# Residue swaps in a minibinder for a polyphosphate kinase-2-related protein

An arginine stood out at the target site, lying against a cluster of binder phenylalanines while hydrogen bonding to the backbone near the binder's tail. It belonged to a polyphosphate kinase-2-related domain-containing protein, of which the sequence below may be a single domain.

Target sequence: MQKRNSMNKLETQQARLNGILANPNLKPTAVVLEGRDTAGKSSTIRELTHYMPTDSYSVVLSTKPTSKIMKSWLKFWGTKLPKRPMITFFDRSWYSRAMVQPINGWCSDDQYCDFMMDVNNWEANQDVEYIKFWLSISEDEQNDRINERKVSPLKSWKLSPNDIKALSYYDEMTILKERVMTTTNDWYPINYNDKKEGRLALITKLCDTLEERIVDNKSGK

Starting minibinder: MSEEEEELLVKFKREFFKLFYRSIRNKESREEIKREFMEEFREKLGSKVSEKLVEELIELLKKL

The two are predicted to dock like this:
């Protein structure tokens, strides 16, 4: 039996992450979480920030964009990129233009095309580092999680029209996601079929990547 | 590639993404997307083109 004061694997990485936040060579970093509905994006951000000082990070939640935001998409998202605090977590992101919006028909083909043509240069011109996670779940797992929401008295309030539509568009979302990941940069797919293992893998990769970049920044790379 | 060919490649990439978007919305097969893209390709290319432009277009088609 471990002693009361030993940390589990997740807590070890949470402590590691807090140490990283204090490092003077950390540059402004956008940590993007993307994934299918039910994948675990929001709960992951809660775990990542569980022990962080309140003013050491920001979280940007995606809400339904106004017509004006839809027409100035990357300009809007530019205003959300980190400066202070040094880390901002994105629960979905500007990549909604290439994922959830095409699935739901919320953007035009011109808007989709403009995004796919522009996003790499747009990112390169921001003074920001990027770490982007895709929280990967199988079709069976997505179906199970949505079905649990349908039938569970404790979870039925979570069911949304987007969950139901997602059941019809699993393959199309796979295709869209693969297009994004093959044509844009800094993506790390994480297996989220087991949420506990997914969160551990994600925070570990986040810490590894941030530490590598801190070393590069210190050496002037 | 020449500056003119670079502009043409940009136009083909834009057409590729527009066709791709419509295929997602309409649940079209990849074969239909490739056919439509090749028709656009033939209409837009009428003169000699560099080997590099051809290679770029082939790589774009493979991503379908």

All structures and outcomes here came from computed predictions, and no affinity was measured. Positions 1 to 64 refer to the binder, and every residue numbered above 100 belongs to the target.

The binder's first helix supplied most of the starting interface. F16, F17 and F20 met the arginine, R179, while R14 and K18 paired with the acidic D114 and D110. Y21 and R25 lay against the region around the target's G105 loop. In each trial, a script altered the working design, meaning the best design up to that point.

## 1. Position 63

Swapping K to R at position 63 left predicted binding about the same. This residue in the third helix kept its backbone hydrogen bond to target R179 and added one to T182, while neighboring L64 settled against R179. The charge was conserved, and the added contacts brought no clear benefit, so the starting sequence remained the working design.

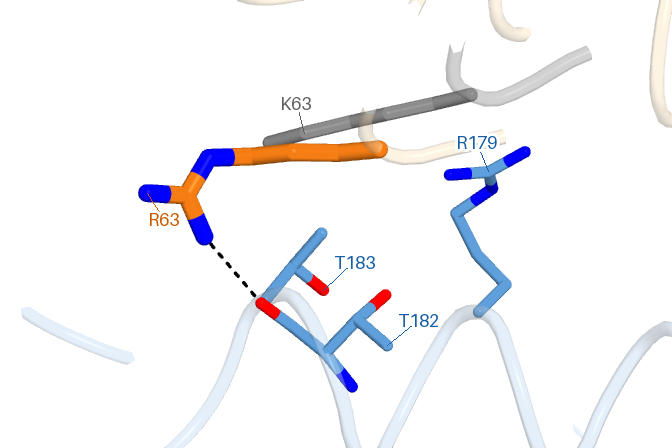
K to R at position 63, with the old side chain gray, the new one orange, and target R179, T182 and T183 blue. The close-ups each come from a single predicted structure, whose polar contacts are dashed; the text counts only contacts that most of the models share.

## 2. Positions 17 and 27

F to P at position 17, with K to L at position 27, was predicted to impair binding severely. F17 had rested on target Y112, C113, M116, M117 and R179, and K27, in a loop, had hydrogen bonded to the S168 backbone. The variant could not be placed reliably and was dropped. Proline probably disturbed the first helix, although the swaps were not tested separately.

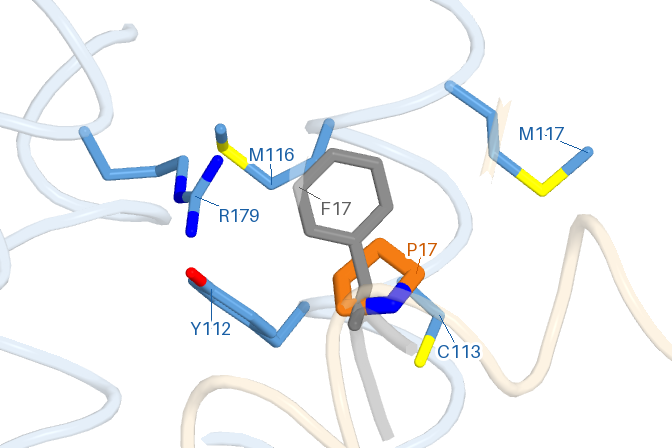
F to P at position 17, beside target Y112, C113, M116, M117 and R179.

## 3. Positions 20 and 24

Predicted binding was much weaker with F to K at position 20 and I to V at position 24. Both original side chains had covered the target's nonpolar I175 and L176, and F20 also met Y112 and R179. No dependable bound arrangement emerged, and the variant was discarded. Lysine's positive charge may have been poorly suited to a hydrophobic patch beside an arginine.

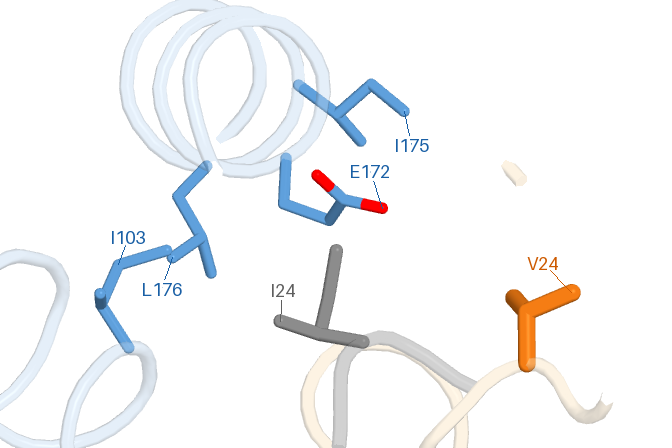
I to V at position 24, overlaid on the earlier design's pose, with target I103, E172, I175 and L176.

## 4. Positions 20 and 24

F to L at position 20, with I to V at position 24, was expected to enhance affinity. L20 kept target I175 and R179 but gave up Y112 and L176. V24 retained E172 and L176, and K27 gained a salt bridge to E172. Only position 20 differed from the previous variant, so leucine was clearly favored over lysine, plausibly because it is nonpolar. Both swaps entered the working design.

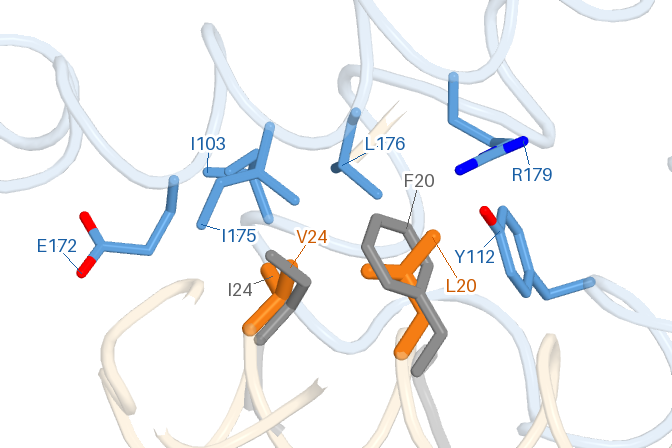
F to L at position 20 and I to V at position 24, near target Y112, E172, I175, L176 and R179.

## 5. Positions 10 and 21

With V to I at position 10 and Y to F at position 21, predicted binding was essentially unchanged. Either residue at position 10 only grazed target M117. F21 preserved the ring's contacts with P102, C107, S108, D109 and Y112 but lost the hydrogen bond to the C107 backbone, suggesting that the tyrosine hydroxyl was dispensable. Neither swap was kept.

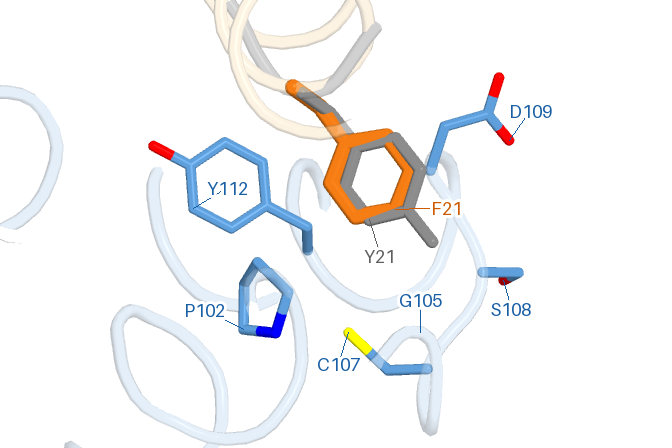
Y to F at position 21, among target P102, C107, S108, D109 and Y112.

## 6. Positions 30 and 64

R to N at position 30 and L to Y at position 64 were together predicted to improve binding. In the second helix, R30's contact with target I175 and salt bridge to E178 gave way to a hydrogen bond from N30 to R179. L64 had only brushed R179, whereas Y64 lay across M116, R179 and T183. Broader coverage by the ring, less positive charge near R179, or both may have helped. The pair was carried forward.

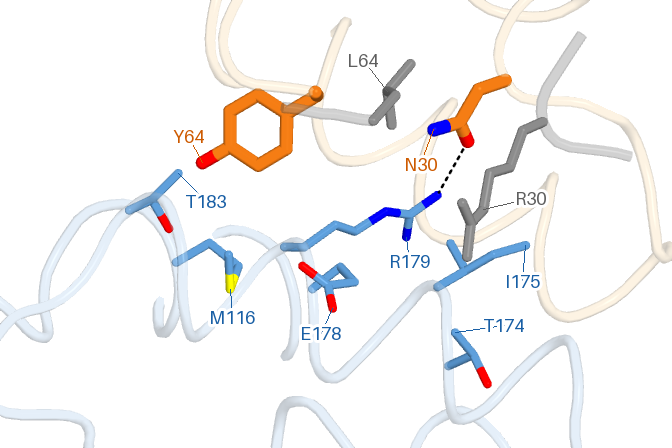
R to N at position 30 and L to Y at position 64, with target M116, I175, E178, R179 and T183.

## 7. Positions 17 and 27

Combining F to L at position 17 with K to T at position 27 was expected to reduce affinity sharply. L17 still reached target C113, M116 and M117, but T27 held none of lysine's contacts with S168, Y169 and E172. Threonine was probably too short, and leucine may have filled its site less well than a ring. The working design stayed as it was.

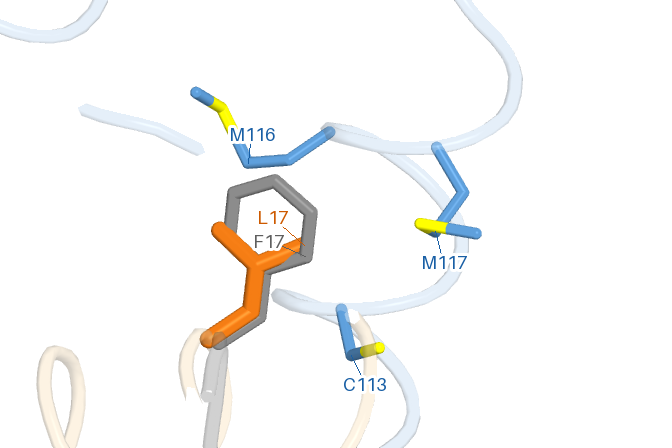
F to L at position 17, against target C113, M116 and M117.

## 8. Positions 20 and 21

L to A at position 20 and Y to W at position 21 made predicted binding far weaker. L20 had leaned on target R179, and Y21 had fitted between P102 and Y112. The variant's placement was too uncertain to yield contacts, and it was set aside. Alanine may have left a gap, or tryptophan may have crowded the target loop.

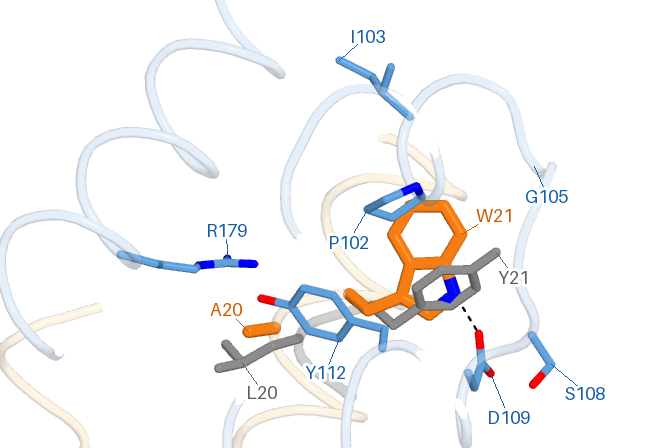
L to A at position 20 and Y to W at position 21, near target P102, D109, Y112 and R179.

## 9. Positions 21 and 25

Y to F at position 21, paired with R to I at position 25, was predicted to impair binding. R25 had hydrogen bonded to the target backbone at P102 and I103 and touched G105, whereas I25 merely rested on P102. Since F21 had been tolerated in trial 5, losing arginine's hydrogen bond donors was the likelier cause. Neither swap was retained.

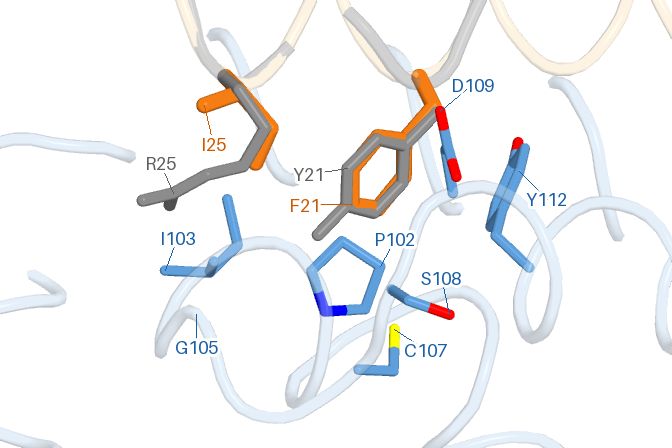
Y to F at position 21 and R to I at position 25, with target P102, I103, G105, C107 and Y112.

## 10. Position 16

Predicted binding was weaker after a swap of F to Y at position 16. In the working design F16 had no persistent target contact, and Y16 only skimmed R179. However, the hydrogen bonds to R179 from binder S23 and the L20 backbone disappeared, as did the salt bridge between R14 and D110. The added hydroxyl may have unsettled nearby interactions, and phenylalanine stayed.

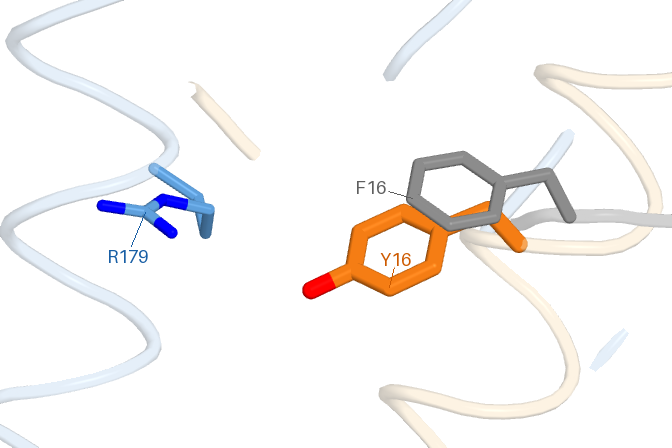
F to Y at position 16, beside target R179.

## 11. Positions 23 and 63

S to V at position 23 and K to R at position 63 were expected to reduce affinity. Lacking a hydroxyl, V23 lost serine's hydrogen bond to target R179, and those from L20 and N30 also vanished. R63 traded contact with T183 for glancing approaches to R179 and T182. Its neutral showing in trial 1 pointed toward valine as the cause, though the neighboring residue had since changed. Both swaps were dropped.

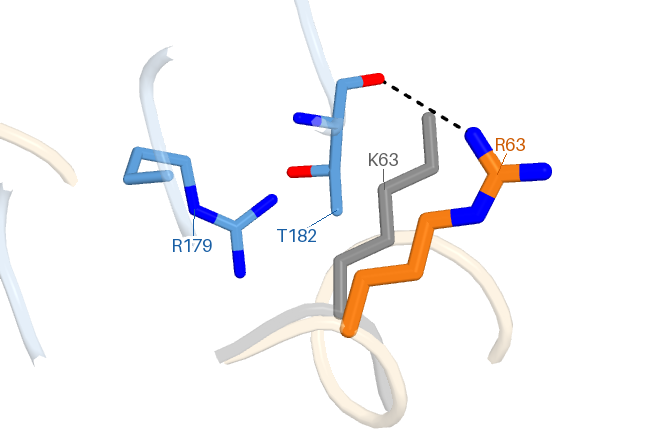
K to R at position 63, with the old binder overlaid on the new pose, near target R179 and T182.

## 12. Positions 14 and 21

R to I at position 14, with Y to E at position 21, was predicted to impair binding greatly. R14 had formed salt bridges with target D110 and D114, which isoleucine cannot do. Glutamate replaced a well-seated ring with a negative charge where D109 had been a neighbor. Either change could have been responsible, but no trustworthy complex was obtained, and the variant was not adopted.

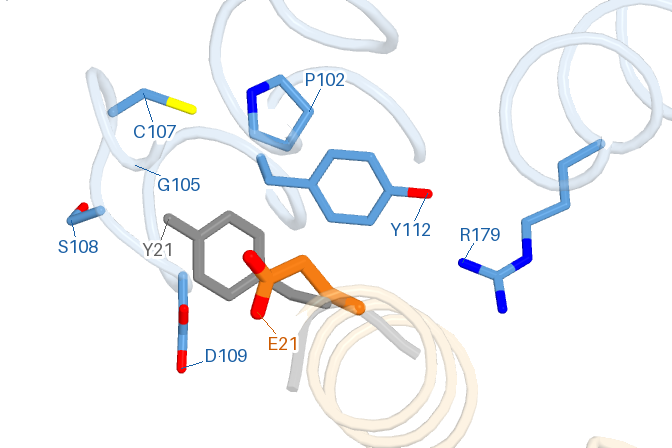
Y to E at position 21, with target P102, C107, S108, D109 and Y112.

## 13. Positions 18 and 21

After K to R at position 18 and Y to T at position 21, predicted binding was much weaker. K18 had touched target D109 and paired with D110, but the variant's contacts could not be established. Arginine conserved the charge, whereas threonine seemed too small to span P102 to Y112, making the missing ring the more plausible cause. The working design was unchanged.

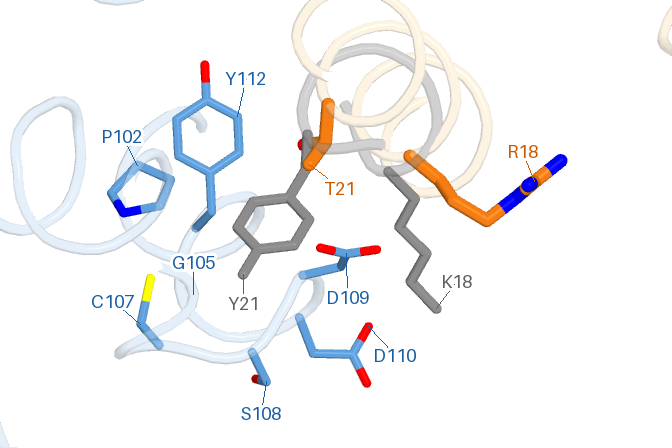
K to R at position 18 and Y to T at position 21, near target P102, D109, D110 and Y112.

## 14. Positions 17 and 27

F to Y at position 17 and K to E at position 27 were expected to reduce affinity substantially. Y17 kept the contacts with target C113, M116 and M117. E27 lost the hydrogen bond to S168 and brought a negative charge close to E172. Repulsion offered a ready explanation, although a hydroxyl on the largely nonpolar patch might also have been costly. The pair was rejected.

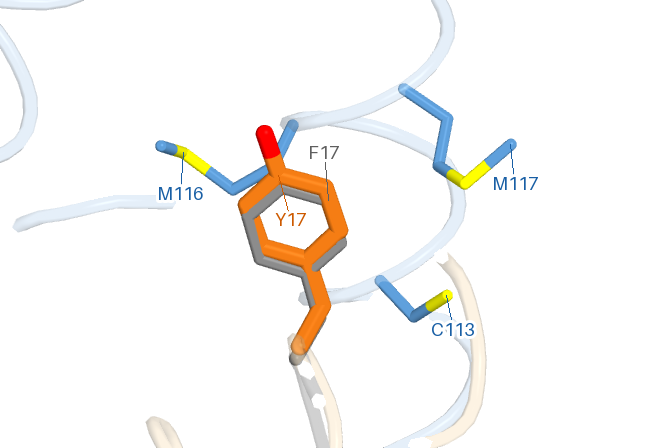
F to Y at position 17, against target C113, M116 and M117.

## 15. Positions 14 and 21

Swapping R to F at position 14 and Y to M at position 21 left predicted binding far weaker. F14 lay on target D110, C113 and M117 without arginine's salt bridges. M21 reached P102, Y112 and L176 but let go of C107, S108 and D109. R25 and K27 also lost hydrogen bonds to I103 and S168, respectively. Nonpolar contact apparently could not replace these interactions, and neither swap was kept.

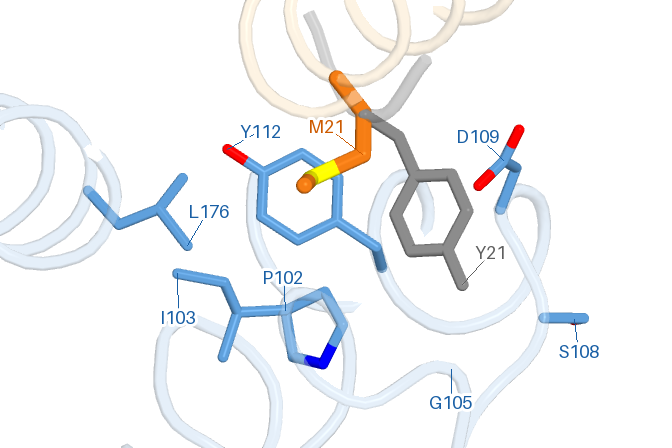
Y to M at position 21, with target P102, S108, D109, Y112 and L176.

## 16. Positions 24 and 25

V to I at position 24, together with R to K at position 25, was predicted to impair binding severely. I24 added contact with target I175, but K25 had no lasting hold on the target. Isoleucine had been accommodated in the starting design, so lysine was the stronger suspect. Consistent with trial 9, the P102 and I103 backbone seemed to need arginine's reach and branched donor group. The variant was discarded.

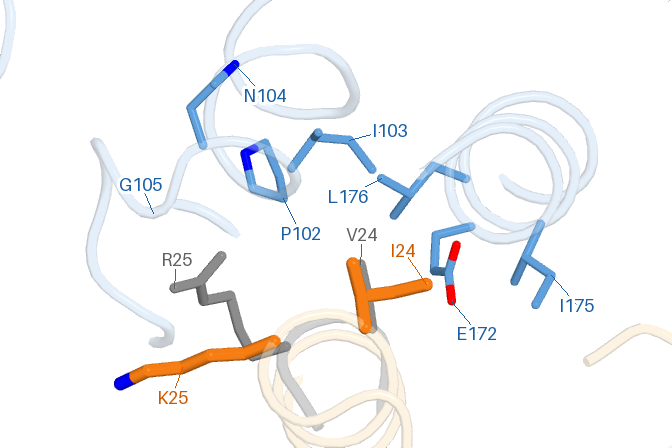
V to I at position 24 and R to K at position 25, near target P102, I103, G105, E172, I175 and L176.

## 17. Positions 14 and 24

Predicted binding was much weaker with R to L at position 14 and V to T at position 24. Leucine removed the charge that had paired with target D110 and D114, and threonine introduced a hydroxyl where valine had met E172 and L176. Both were plausible liabilities, but no reliable bound structure was available to distinguish them. The working design stood.

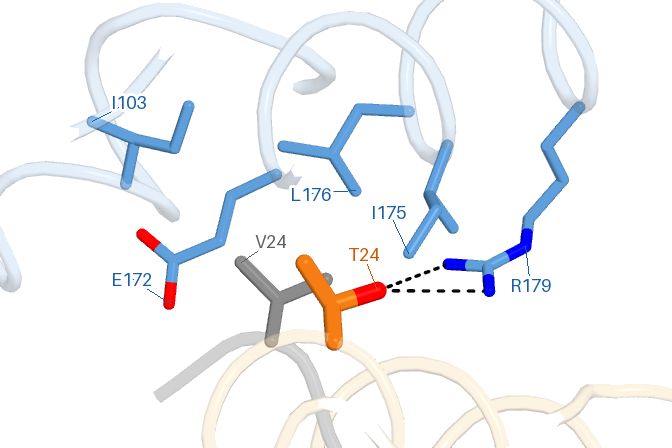
V to T at position 24, with target I103, E172, I175, L176 and R179.

## 18. Position 13

K to I at position 13 was expected to enhance affinity. Both side chains lay against target M117, and the nonpolar isoleucine was probably a better partner for methionine. Elsewhere, R22 gained a salt bridge to D109, K18 settled against D110 and N30 met I175, while L20 and S23 lost their hydrogen bonds to R179. The benefit belonged to this swap alone, though it may have been partly indirect, and I13 was kept.

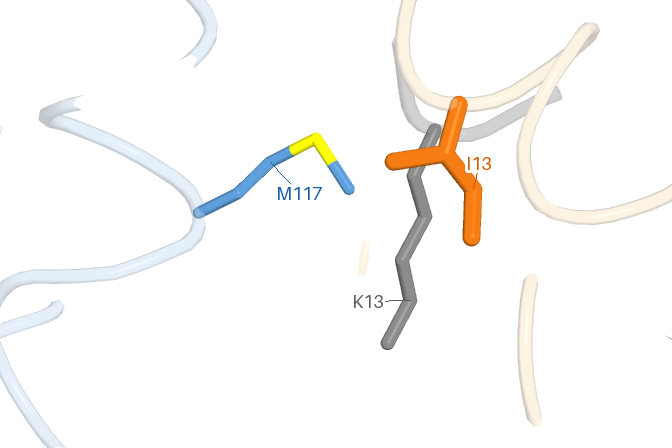
K to I at position 13, beside target M117.

## The resulting design

The best design came from trial 18, and its predicted binding was far stronger than that of the start, with a confidently modelled interface. It carried K to I at position 13, F to L at position 20, I to V at position 24, R to N at position 30 and L to Y at position 64.

Final sequence: MSEEEEELLVKFIREFFKLLYRSVRNKESNEEIKREFMEEFREKLGSKVSEKLVEELIELLKKY

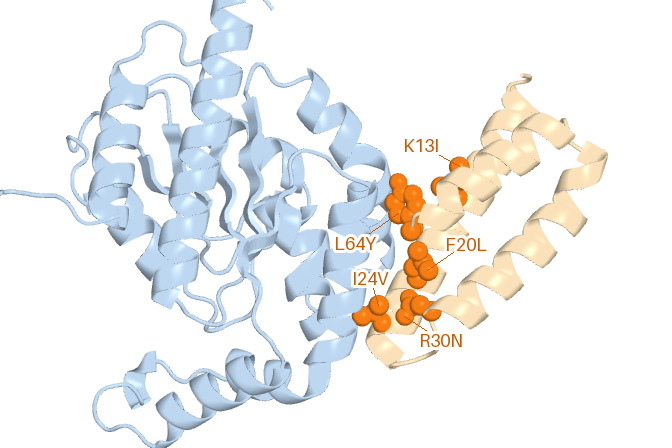
The whole final complex, with the target pale blue, the binder pale orange, and side chains that differ from the start as orange spheres.

## What the target favored

The predictions favored a first helix with nonpolar side chains along its binding face: I13 on target M117, F17 on C113, M116 and M117, L20 against R179, and V24 beside L176. Position 21 suited a tyrosine or phenylalanine ring between P102 and Y112. Beyond that helix, N30 and Y64 were favored as a pair, offering R179 a neutral hydrogen bonding partner and an aromatic surface.

Long, basic side chains completed the modelled interface. R14, K18 and R22 faced the acidic patch of D109, D110 and D114, R25 reached the backbone of P102 and I103, and K27 bonded to the S168 backbone beside E172.

The predictions disfavored variants that replaced R14, F17, R25 or K27, put lysine or alanine at position 20, or put tryptophan or a nonaromatic residue at position 21. Variants with Y16, V23 or T24 also fared worse. Apart from Y16 and the comparison of lysine with leucine at position 20, these cautions rested on paired swaps, so the share of each residue remained an inference.